# Changes to a minibinder against a PPOX class putative F420-dependent enzyme

The target is a PPOX class putative F420-dependent enzyme from Chloroflexota.

Target sequence, possibly a single domain: MSLFNPDALALLQKPFIGRMAVVDFDGYPHSVPVWYMLDGDDLVITSFRDTRKVEYLRANPKGSIVVGGEDEVGIGYLIKGEFTVEDDLDWSWQRKITLLYEDPVTAEAHLAEWSQQPAVLIRLHPRKVVKVY

Starting binder: MRKTKSVIDLFALYNPEKRDKAKELINSFVYSVDTDAPDDVVERKYNLALDFIKDNIADKHAQGQLVVMLAMYY

Modelled complex:
């Protein structure tokens, strides 16, 4: 059974900017804006491989994403869980996610540059969903 | 060094007069990540690039895109 109720699923389909939090080496939150999409009950997030957030996730997979609170309804969710990091060697996930946020012409121009460096798919495996807006 | 043309081009689409300064600040931040600079150095350079984007891009949708694209390197 999904942790997401129908309202949460509907919200997560929208191209909101996610606020992703991971734990840095000093034990403090490192929080950055991200693009995401649903893949079943997981959230998948674009990232280059060689970033601080990926280094932190390799040491501690626990974290969260906050989505919502951006429209006039004002509802949003904190989604806690564990992140996994996997290679996206053919850039297929990066392309899918980017096309949710950018028109196809802009997205393909950006992907042509971005694909010249290693990317990872960051996957949040949800453990708890909390309404916070 | 990782390529930053897309974020610089998007910035320059909305503020072509400030392209060179945006390039300088964005590349300085990205370089600090690539060379594993101390956290406080990376944070300061990120904030300089971020603040420059926010101060010079009035279109809120474009600003949001640029902020996420900058954070892709962090």
């Amino acid at each position: 059974m999904s942790l997401f109720n129908p309202d949460a699923l509907a919200l997560l389909q929208k191209p909101f900017i996610g606020r992703m939090a991971v734990v840095d080496f000093d034990g403090y939150p490192h929080s950055v804006p991200v693009w995401y999409m649903l893949d079943g009950d997981d959230l998948v997030i674009t990232s280059f491989r060689d970033t601080r957030k990926v280094e932190y996730l390799r040491a501690n997979p626990k974290g969260s994403i906050v989505v919502g609170g951006e429209d006039e309804v004002g509802i949003g969710y904190l989604i806690k869980g564990e992140f996994t990091v996997e290679d996206d060697l053919d850039w297929s996930w990066q392309r899918k996610i980017t096309l949710l946020y950018e028109d196809p012409v802009t997205a393909e121009a950006h992907l042509a540059e971005w694909s010249q460096q290693p990317a990872v798919l960051i996957r949040l495996h949800p453990r708890k969903v909390v309404k916070v807006y | 060094m990782r390529k930053t043309k897309s974020v610089i081009d998007l910035f320059a689409l909305y503020n072509p007069e400030k392209r060179d300064k945006a390039k300088e600040l964005i590349n300085s931040f990205v370089y600090s990540v690539d060379t594993d600079a101390p956290d406080d150095v990376v944070e300061r350079k990120y904030n300089l690039a971020l603040d420059f984007i926010k101060d010079n891009i009035a279109d809120k949708h474009a600003q949001g895109q640029l902020v996420v694209m900058l954070a892709m390197y962090y």

None of these binders has been made or assayed, so every structure and binding effect is a prediction.

## Trial 1: Tyr73Trp

Tyr73, in the binder's helix 4, rests against target Phe48. The Tyr73Trp variant is predicted to leave this binder less able to bind the target, so the starting design remains the incumbent. No reliable bound arrangement emerges. The larger indole ring may not fit where tyrosine does.

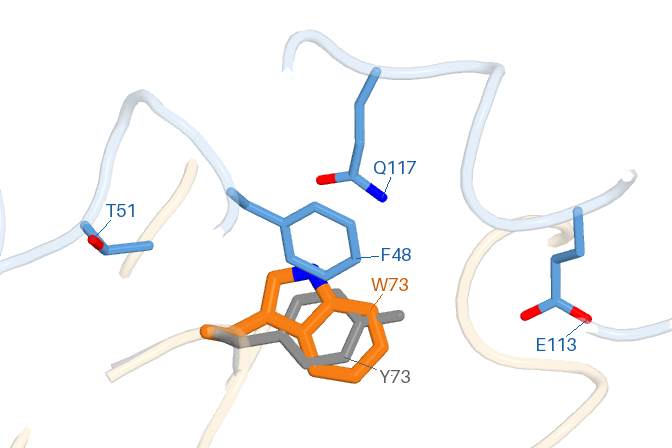
Tyr73Trp near target Phe48, Thr51, Glu113 and Gln117, with the old side chain gray, the new one orange and target residues blue. In every panel, a dashed line is a polar contact in that particular model; a bond that most other predictions lack is treated as absent in the text.

## Trial 2: Asp36Ala + Asp39Tyr

Binder Asp36, in a loop, and Asp39, in helix 3, both form salt bridges with target Arg52, while lying near the target's like-charged Glu55 and Asp26, respectively. The pair is worth a look, because it impairs predicted binding; the incumbent stays. The variant's placement is uncertain, but taking both acidic partners from Arg52 plausibly costs more than the eased repulsion repays.

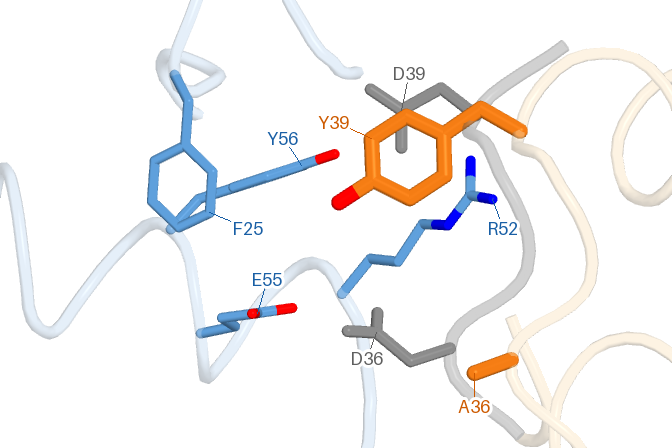
Asp36Ala + Asp39Tyr with target Phe25, Arg52, Glu55 and Tyr56.

## Trial 3: Lys3Ser + Leu13Lys + Arg19Lys

Binder Lys3, in the opening loop, grazes target Glu113 and Gln117; Leu13 in helix 1 and Arg19 in helix 2 make no lasting target contact. Honestly, the modelled mutant looks like a wash, and it is not kept. Ser3 lies against Glu113 and hydrogen-bonds to it, binder Ser6 engages target Trp114, and binder Val67 meets target Pro33. Added contacts evidently do not guarantee a better design.

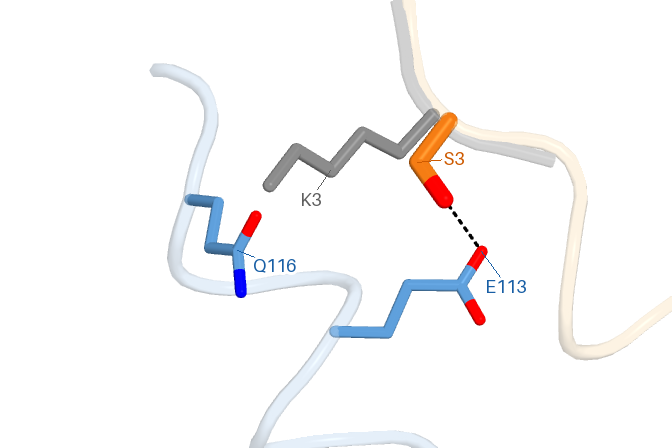
Lys3Ser beside target Glu113 and Gln116.

## Trial 4: Met72Leu + Tyr74Gln

Binder Met72, in helix 4, sits against target Phe48 and Trp114. The binder's terminal Tyr74 touches target His30 and Arg52 and hydrogen-bonds, backbone to backbone, with Arg52 and Lys53. Predicted consequence of the pair: greatly weakened binding. The incumbent stands, and the variant has no dependable pose. Branched leucine may fit between the aromatics less well than flexible methionine, or the lost tyrosine ring may matter.

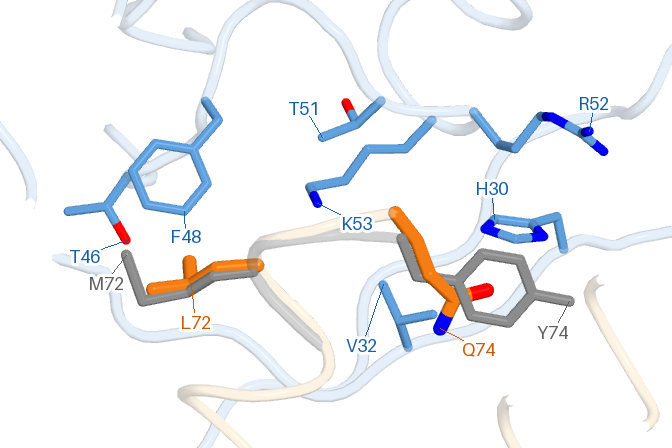
Met72Leu + Tyr74Gln laid onto the incumbent's pose, with target His30, Phe48, Arg52 and Lys53.

## Trial 5: Ser6Tyr + Val68Phe

Binder Ser6, in helix 1, touches target His110 and hydrogen-bonds to Glu113 through both backbone and side chain. Binder Val68, in helix 4, nestles among target Ile17, Pro33, Val34 and Trp35. Where these changes are made, predicted affinity falls steeply, so both are dropped. The model cannot place the variant with confidence. Either new ring could overfill a site suited to a small residue.

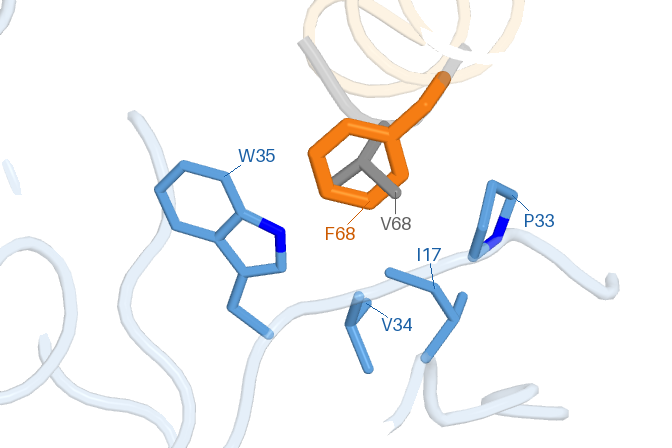
Val68Phe among target Ile17, Pro33, Val34 and Trp35.

## Trial 6: Ser6Arg + Asp39Met

Binder Ser6 contacts target His110 and Glu113, while binder Asp39 pairs with target Arg52. The variant is expected to leave this binder far less able to bind, and the incumbent holds. No trustworthy complex results. Arginine could complement Glu113 in charge but may be too long here, and methionine cannot replace the salt bridge.

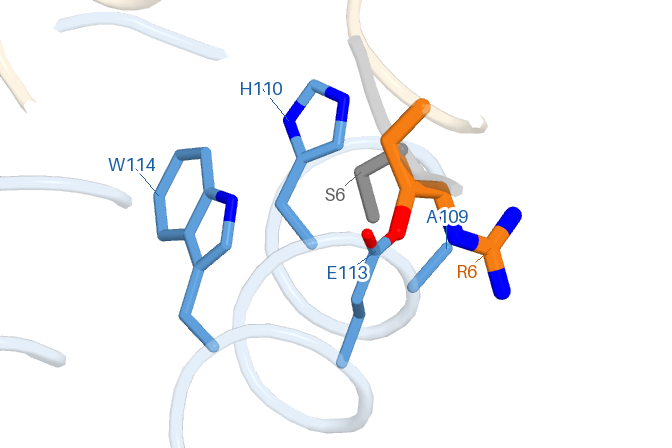
Ser6Arg with target Ala109, His110, Glu113 and Trp114.

## Trial 7: Asp36Asn + Lys54Leu + Ala58Lys

Binder Asp36 pairs with target Arg52 close to Glu55; binder Lys54 in helix 3 and Ala58 in the next loop have no stable target partner. This set merits a look, because it improves computed binding, and it becomes the incumbent. Asn36 only brushes Arg52, and the other two still make no lasting contact. Less repulsion from Glu55 may help, though no single change can be credited.

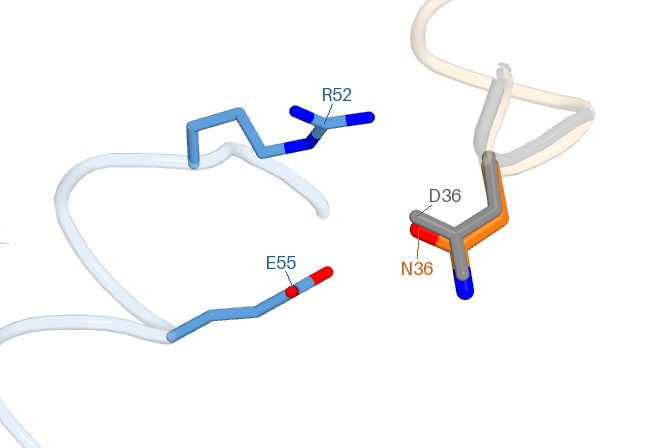
Asp36Asn beside target Arg52 and Glu55.

## Trial 8: Lys3Arg + Ala71Pro

Binder Lys3 skims target Glu113. Binder Ala71, in helix 4, lies on target Pro33, and its backbone hydrogen-bonds to target Lys53. Honestly, the modelled mutant looks like a long step backward, and it is set aside. Its binding geometry is unresolved. Proline, which lacks a backbone amide hydrogen, may distort the end of this contact-rich helix.

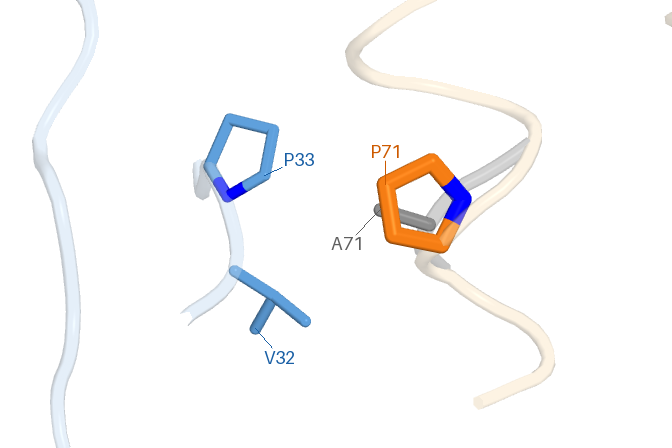
Ala71Pro next to target Val32 and Pro33.

## Trial 9: Asp39Gln + Val68Ile + Met72Pro

Binder Asp39 pairs with target Arg52, Val68 fills the patch around target Pro33, and Met72 meets target Phe48 and Trp114. Computed consequence of the three changes: much weaker binding, leaving the incumbent in place. No clear pose emerges. Proline in helix 4 is a likely cause, but the lost charge and the larger isoleucine could also contribute.

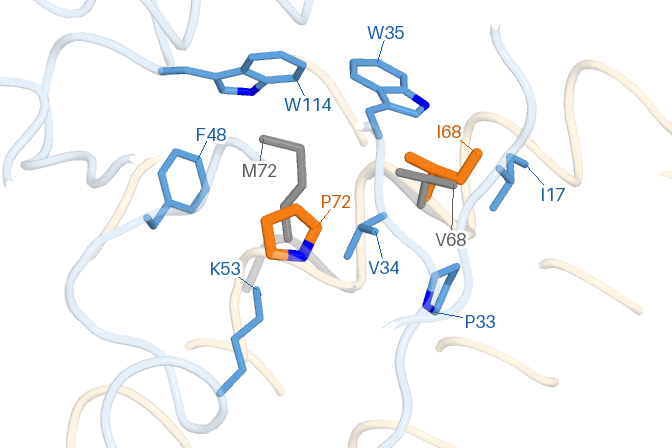
Val68Ile + Met72Pro overlaid on the incumbent's pose, with target Ile17, Pro33, Trp35, Phe48 and Trp114.

## Trial 10: Arg2Met + Asn36Thr + Ala71Lys

Binder Arg2, in the opening loop, has no consistent target contact; Asn36 grazes target Arg52, and Ala71 contacts target Pro33 and Lys53. Where these changes are made, expected affinity drops sharply, and none is kept. The new contacts cannot be read reliably. A long, positive lysine may be both crowded and repelled near target Lys53.

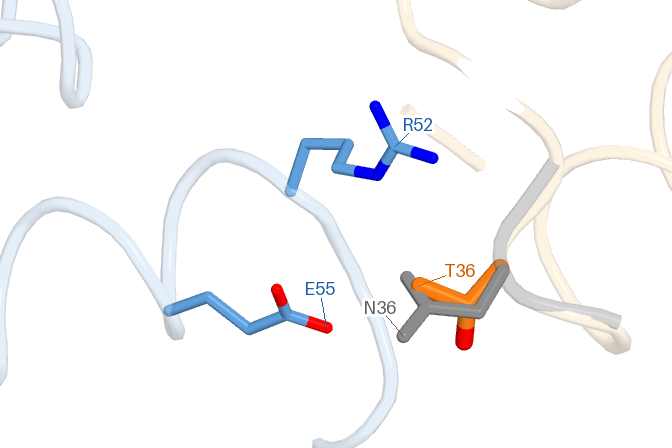
Asn36Thr laid onto the incumbent's pose, with target Arg52 and Glu55.

## Trial 11: Ser6Asn + Ala37Gln + Val42Trp

Binder Ser6 contacts target His110 and Glu113. Target Arg52 hydrogen-bonds to the backbone of binder loop residue Ala37 and lightly touches binder Val42 in helix 3. The variant is predicted to leave this binder about as able to bind, so the incumbent stays.

Asn6 keeps the Glu113 bonds, adds one to the His110 backbone and reaches target Trp114. Trp42 leans on Arg52, which Gln37 scarcely meets. Binder Ala71 loses its bond to target Lys53, Tyr74 its packing against Arg52, and Asp39 its unfavorable closeness to target Asp26. Gains and losses may cancel.

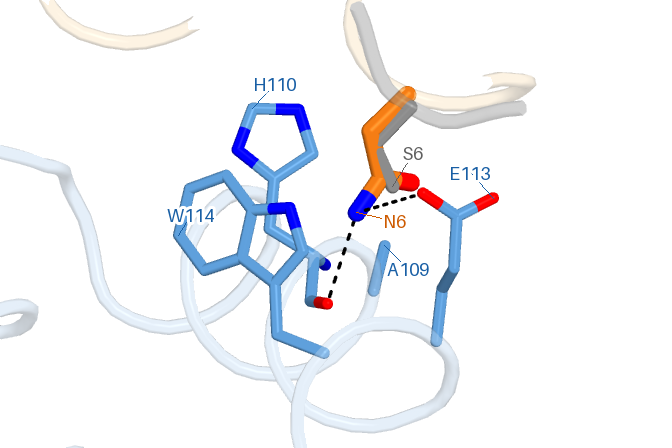
Ser6Asn with target Ala109, His110, Glu113 and Trp114.

## Trial 12: Ser6Ile + Ala71Val

Binder Ser6 sits at target His110 and Glu113, and binder Ala71 at target Pro33 and Lys53. The pair is worth a look, because it severely impairs modelled binding; the incumbent is unchanged. The variant finds no convincing placement. Both new side chains branch next to the backbone, which may suit neither the helices nor these close contacts.

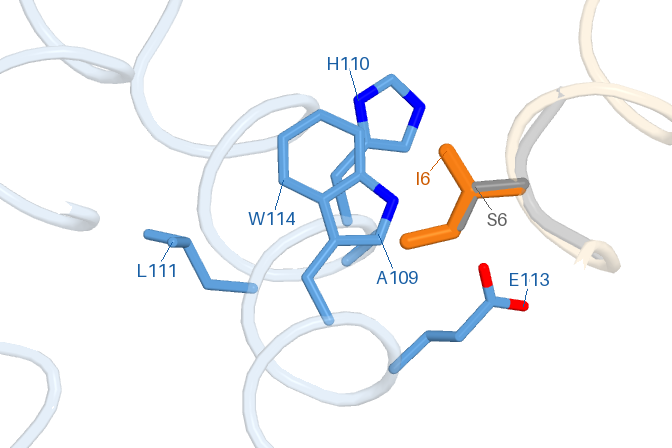
Ser6Ile overlaid on the incumbent's pose, with target His110, Leu111, Glu113 and Trp114.

## Trial 13: Ser6Ala + Asn47Asp

Binder Ser6 touches target His110 and offers its hydroxyl to Glu113; binder Asn47, in helix 3, has no regular target contact. Honestly, the mutant looks like a large predicted improvement, and it becomes the incumbent.

Ala6 retains the His110 contact and the backbone bond to Glu113, while Asp47 finds no steady partner. Elsewhere, binder Asn36 hydrogen-bonds to target Arg52, Ala71 reaches target Val32, and the Tyr74 backbone bonds to target His30. Alanine may stabilize helix 1, or the added negative charge may help; the trial does not separate them.

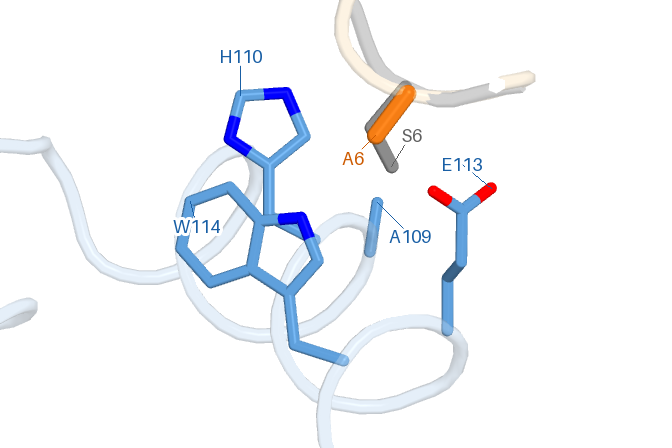
Ser6Ala with target Ala109, His110, Glu113 and Trp114.

## Trial 14: Ala6Arg + Tyr46His + Tyr74Phe

Binder Ala6 meets target His110 and Glu113, Tyr46 in helix 3 grazes target Pro33, and Tyr74 engages target His30, Arg52 and Lys53. Expected consequence of the set: greatly weakened binding, so it is discarded. The bound structure is uncertain. Arginine at position 6 again accompanies a large loss, suggesting crowding, though either tyrosine change may share the blame.

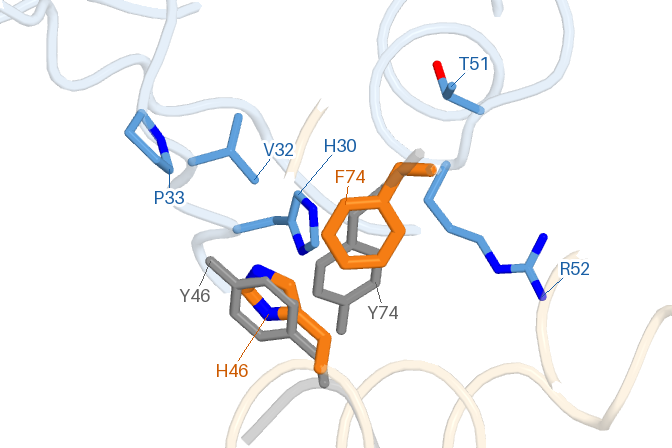
Tyr46His + Tyr74Phe with target His30, Val32, Pro33, Thr51 and Arg52.

## Trial 15: Leu50Asp

Binder Leu50, in helix 3, makes no persistent contact with the target. Where Leu50Asp is made, this binder's predicted affinity climbs, giving a new incumbent. The aspartate makes none either, so contacts do not explain the gain. An effect on the binder's overall charge or conformation is possible.

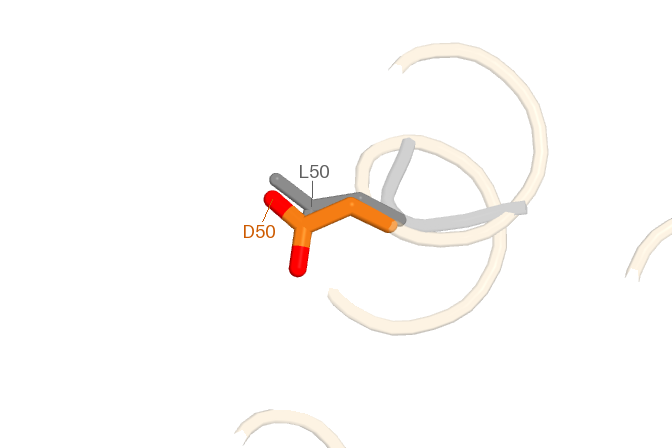
Leu50Asp, with no target residue near enough to draw.

## Trial 16: Ala71Glu

Binder Ala71 rests on target Val32 and Pro33, with its backbone bonded to Lys53. The Ala71Glu variant is computed to leave this binder far less able to bind, and it is not kept. Glu71 preserves those contacts and adds packing and a salt bridge with Lys53, while binder Arg2 loses a hydrogen bond to target Gln117. Fitting a larger, charged group against a nonpolar patch probably costs more than the salt bridge returns.

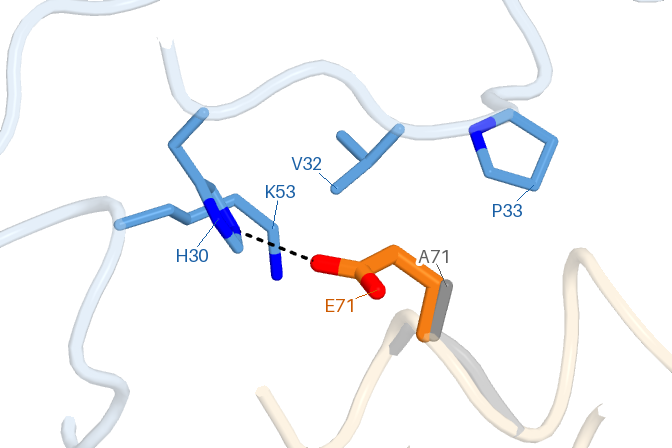
Ala71Glu with target His30, Val32, Pro33 and Lys53.

## Trial 17: Arg2Met + Ala37Asp + Asp39Leu

Binder Arg2 now hydrogen-bonds to target Gln117 and the backbone of target Asp50. Binder Ala37 and Asp39 hold target Arg52 by a backbone bond and a salt bridge, respectively. The set deserves a look, because it strongly impairs predicted binding; the incumbent remains.

Met2 disengages, and binder Lys3 loses its packing against target Glu113 and its bond to Gln116. Asp37 keeps the backbone bond, while Leu39 lies against target Arg52 and Tyr56. Nonpolar packing seems a poor substitute for the lost polar links.

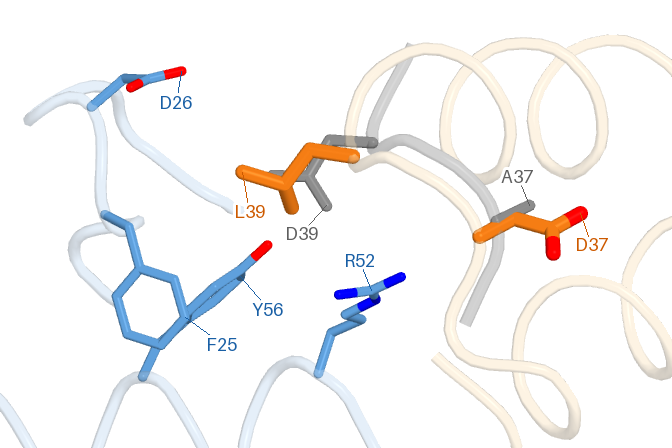
Ala37Asp + Asp39Leu with target Phe25, Asp26, Arg52 and Tyr56.

## Trial 18: Lys23Glu

Binder Lys23, in helix 2, has no sustained target contact. Honestly, the modelled Lys23Glu mutant looks like a wash, and the incumbent stays. Glu23 is equally uninvolved, suggesting that extra negative charge does not help everywhere.

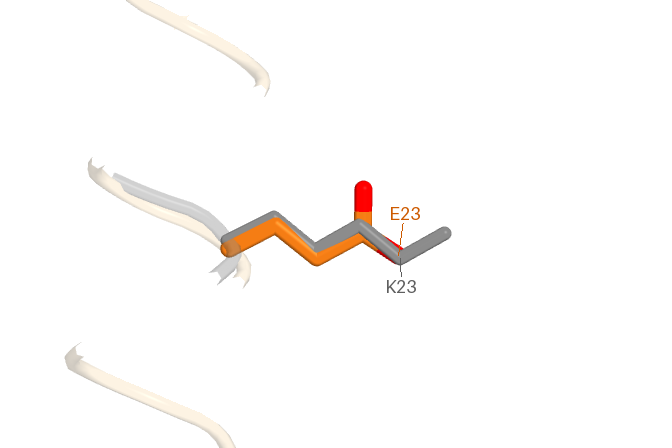
Lys23Glu, with no target residue close enough to show.

## What the predictions favor

The best design comes from trial 15 and carries Ser6Ala + Asp36Asn + Asn47Asp + Leu50Asp + Lys54Leu + Ala58Lys. It is predicted to bind far better than the start, with a confidently modelled interface.

Final binder: MRKTKAVIDLFALYNPEKRDKAKELINSFVYSVDTNAPDDVVERKYDLADDFILDNIKDKHAQGQLVVMLAMYY

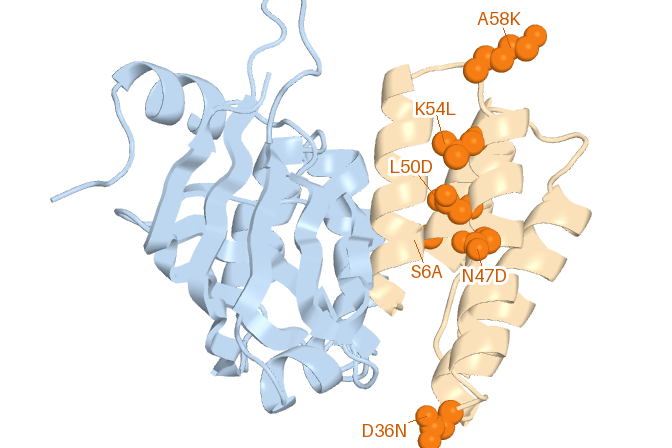
The whole final complex, with the target pale blue, the binder pale orange and side chains that differ from the start as orange spheres.

The predictions favor keeping binder helix 4 as the core of the interface. Compact, nonpolar Val68 fills the patch formed by target Ile17, Pro33, Val34 and Trp35. Flexible Met69 and Met72, with aromatic Tyr73, cover target His110, Trp114 and Phe48, while Gln65 bonds to target Glu102. Position 71 favors alanine: every variant replacing it fares far worse, although only glutamate is tried alone.

Around target Arg52, the favored binder has an acidic Asp39, a neutral, polar Asn36 and a terminal Tyr74 that pairs backbones with the target. Every variant lacking Asp39 loses ground, always alongside other changes. At the binder's other end, Arg2 and Lys3 supply long polar side chains to target Gln117 and Gln116. Position 6 does best with alanine and appears to tolerate serine or asparagine.

The predictions argue against tryptophan at binder position 73 and, less certainly because changes are combined, against proline in helix 4 and large or beta-branched residues at 6 and 71. Positions outside the contact surface also deserve attention: every improvement includes one, and aspartate at binder position 50 helps on its own.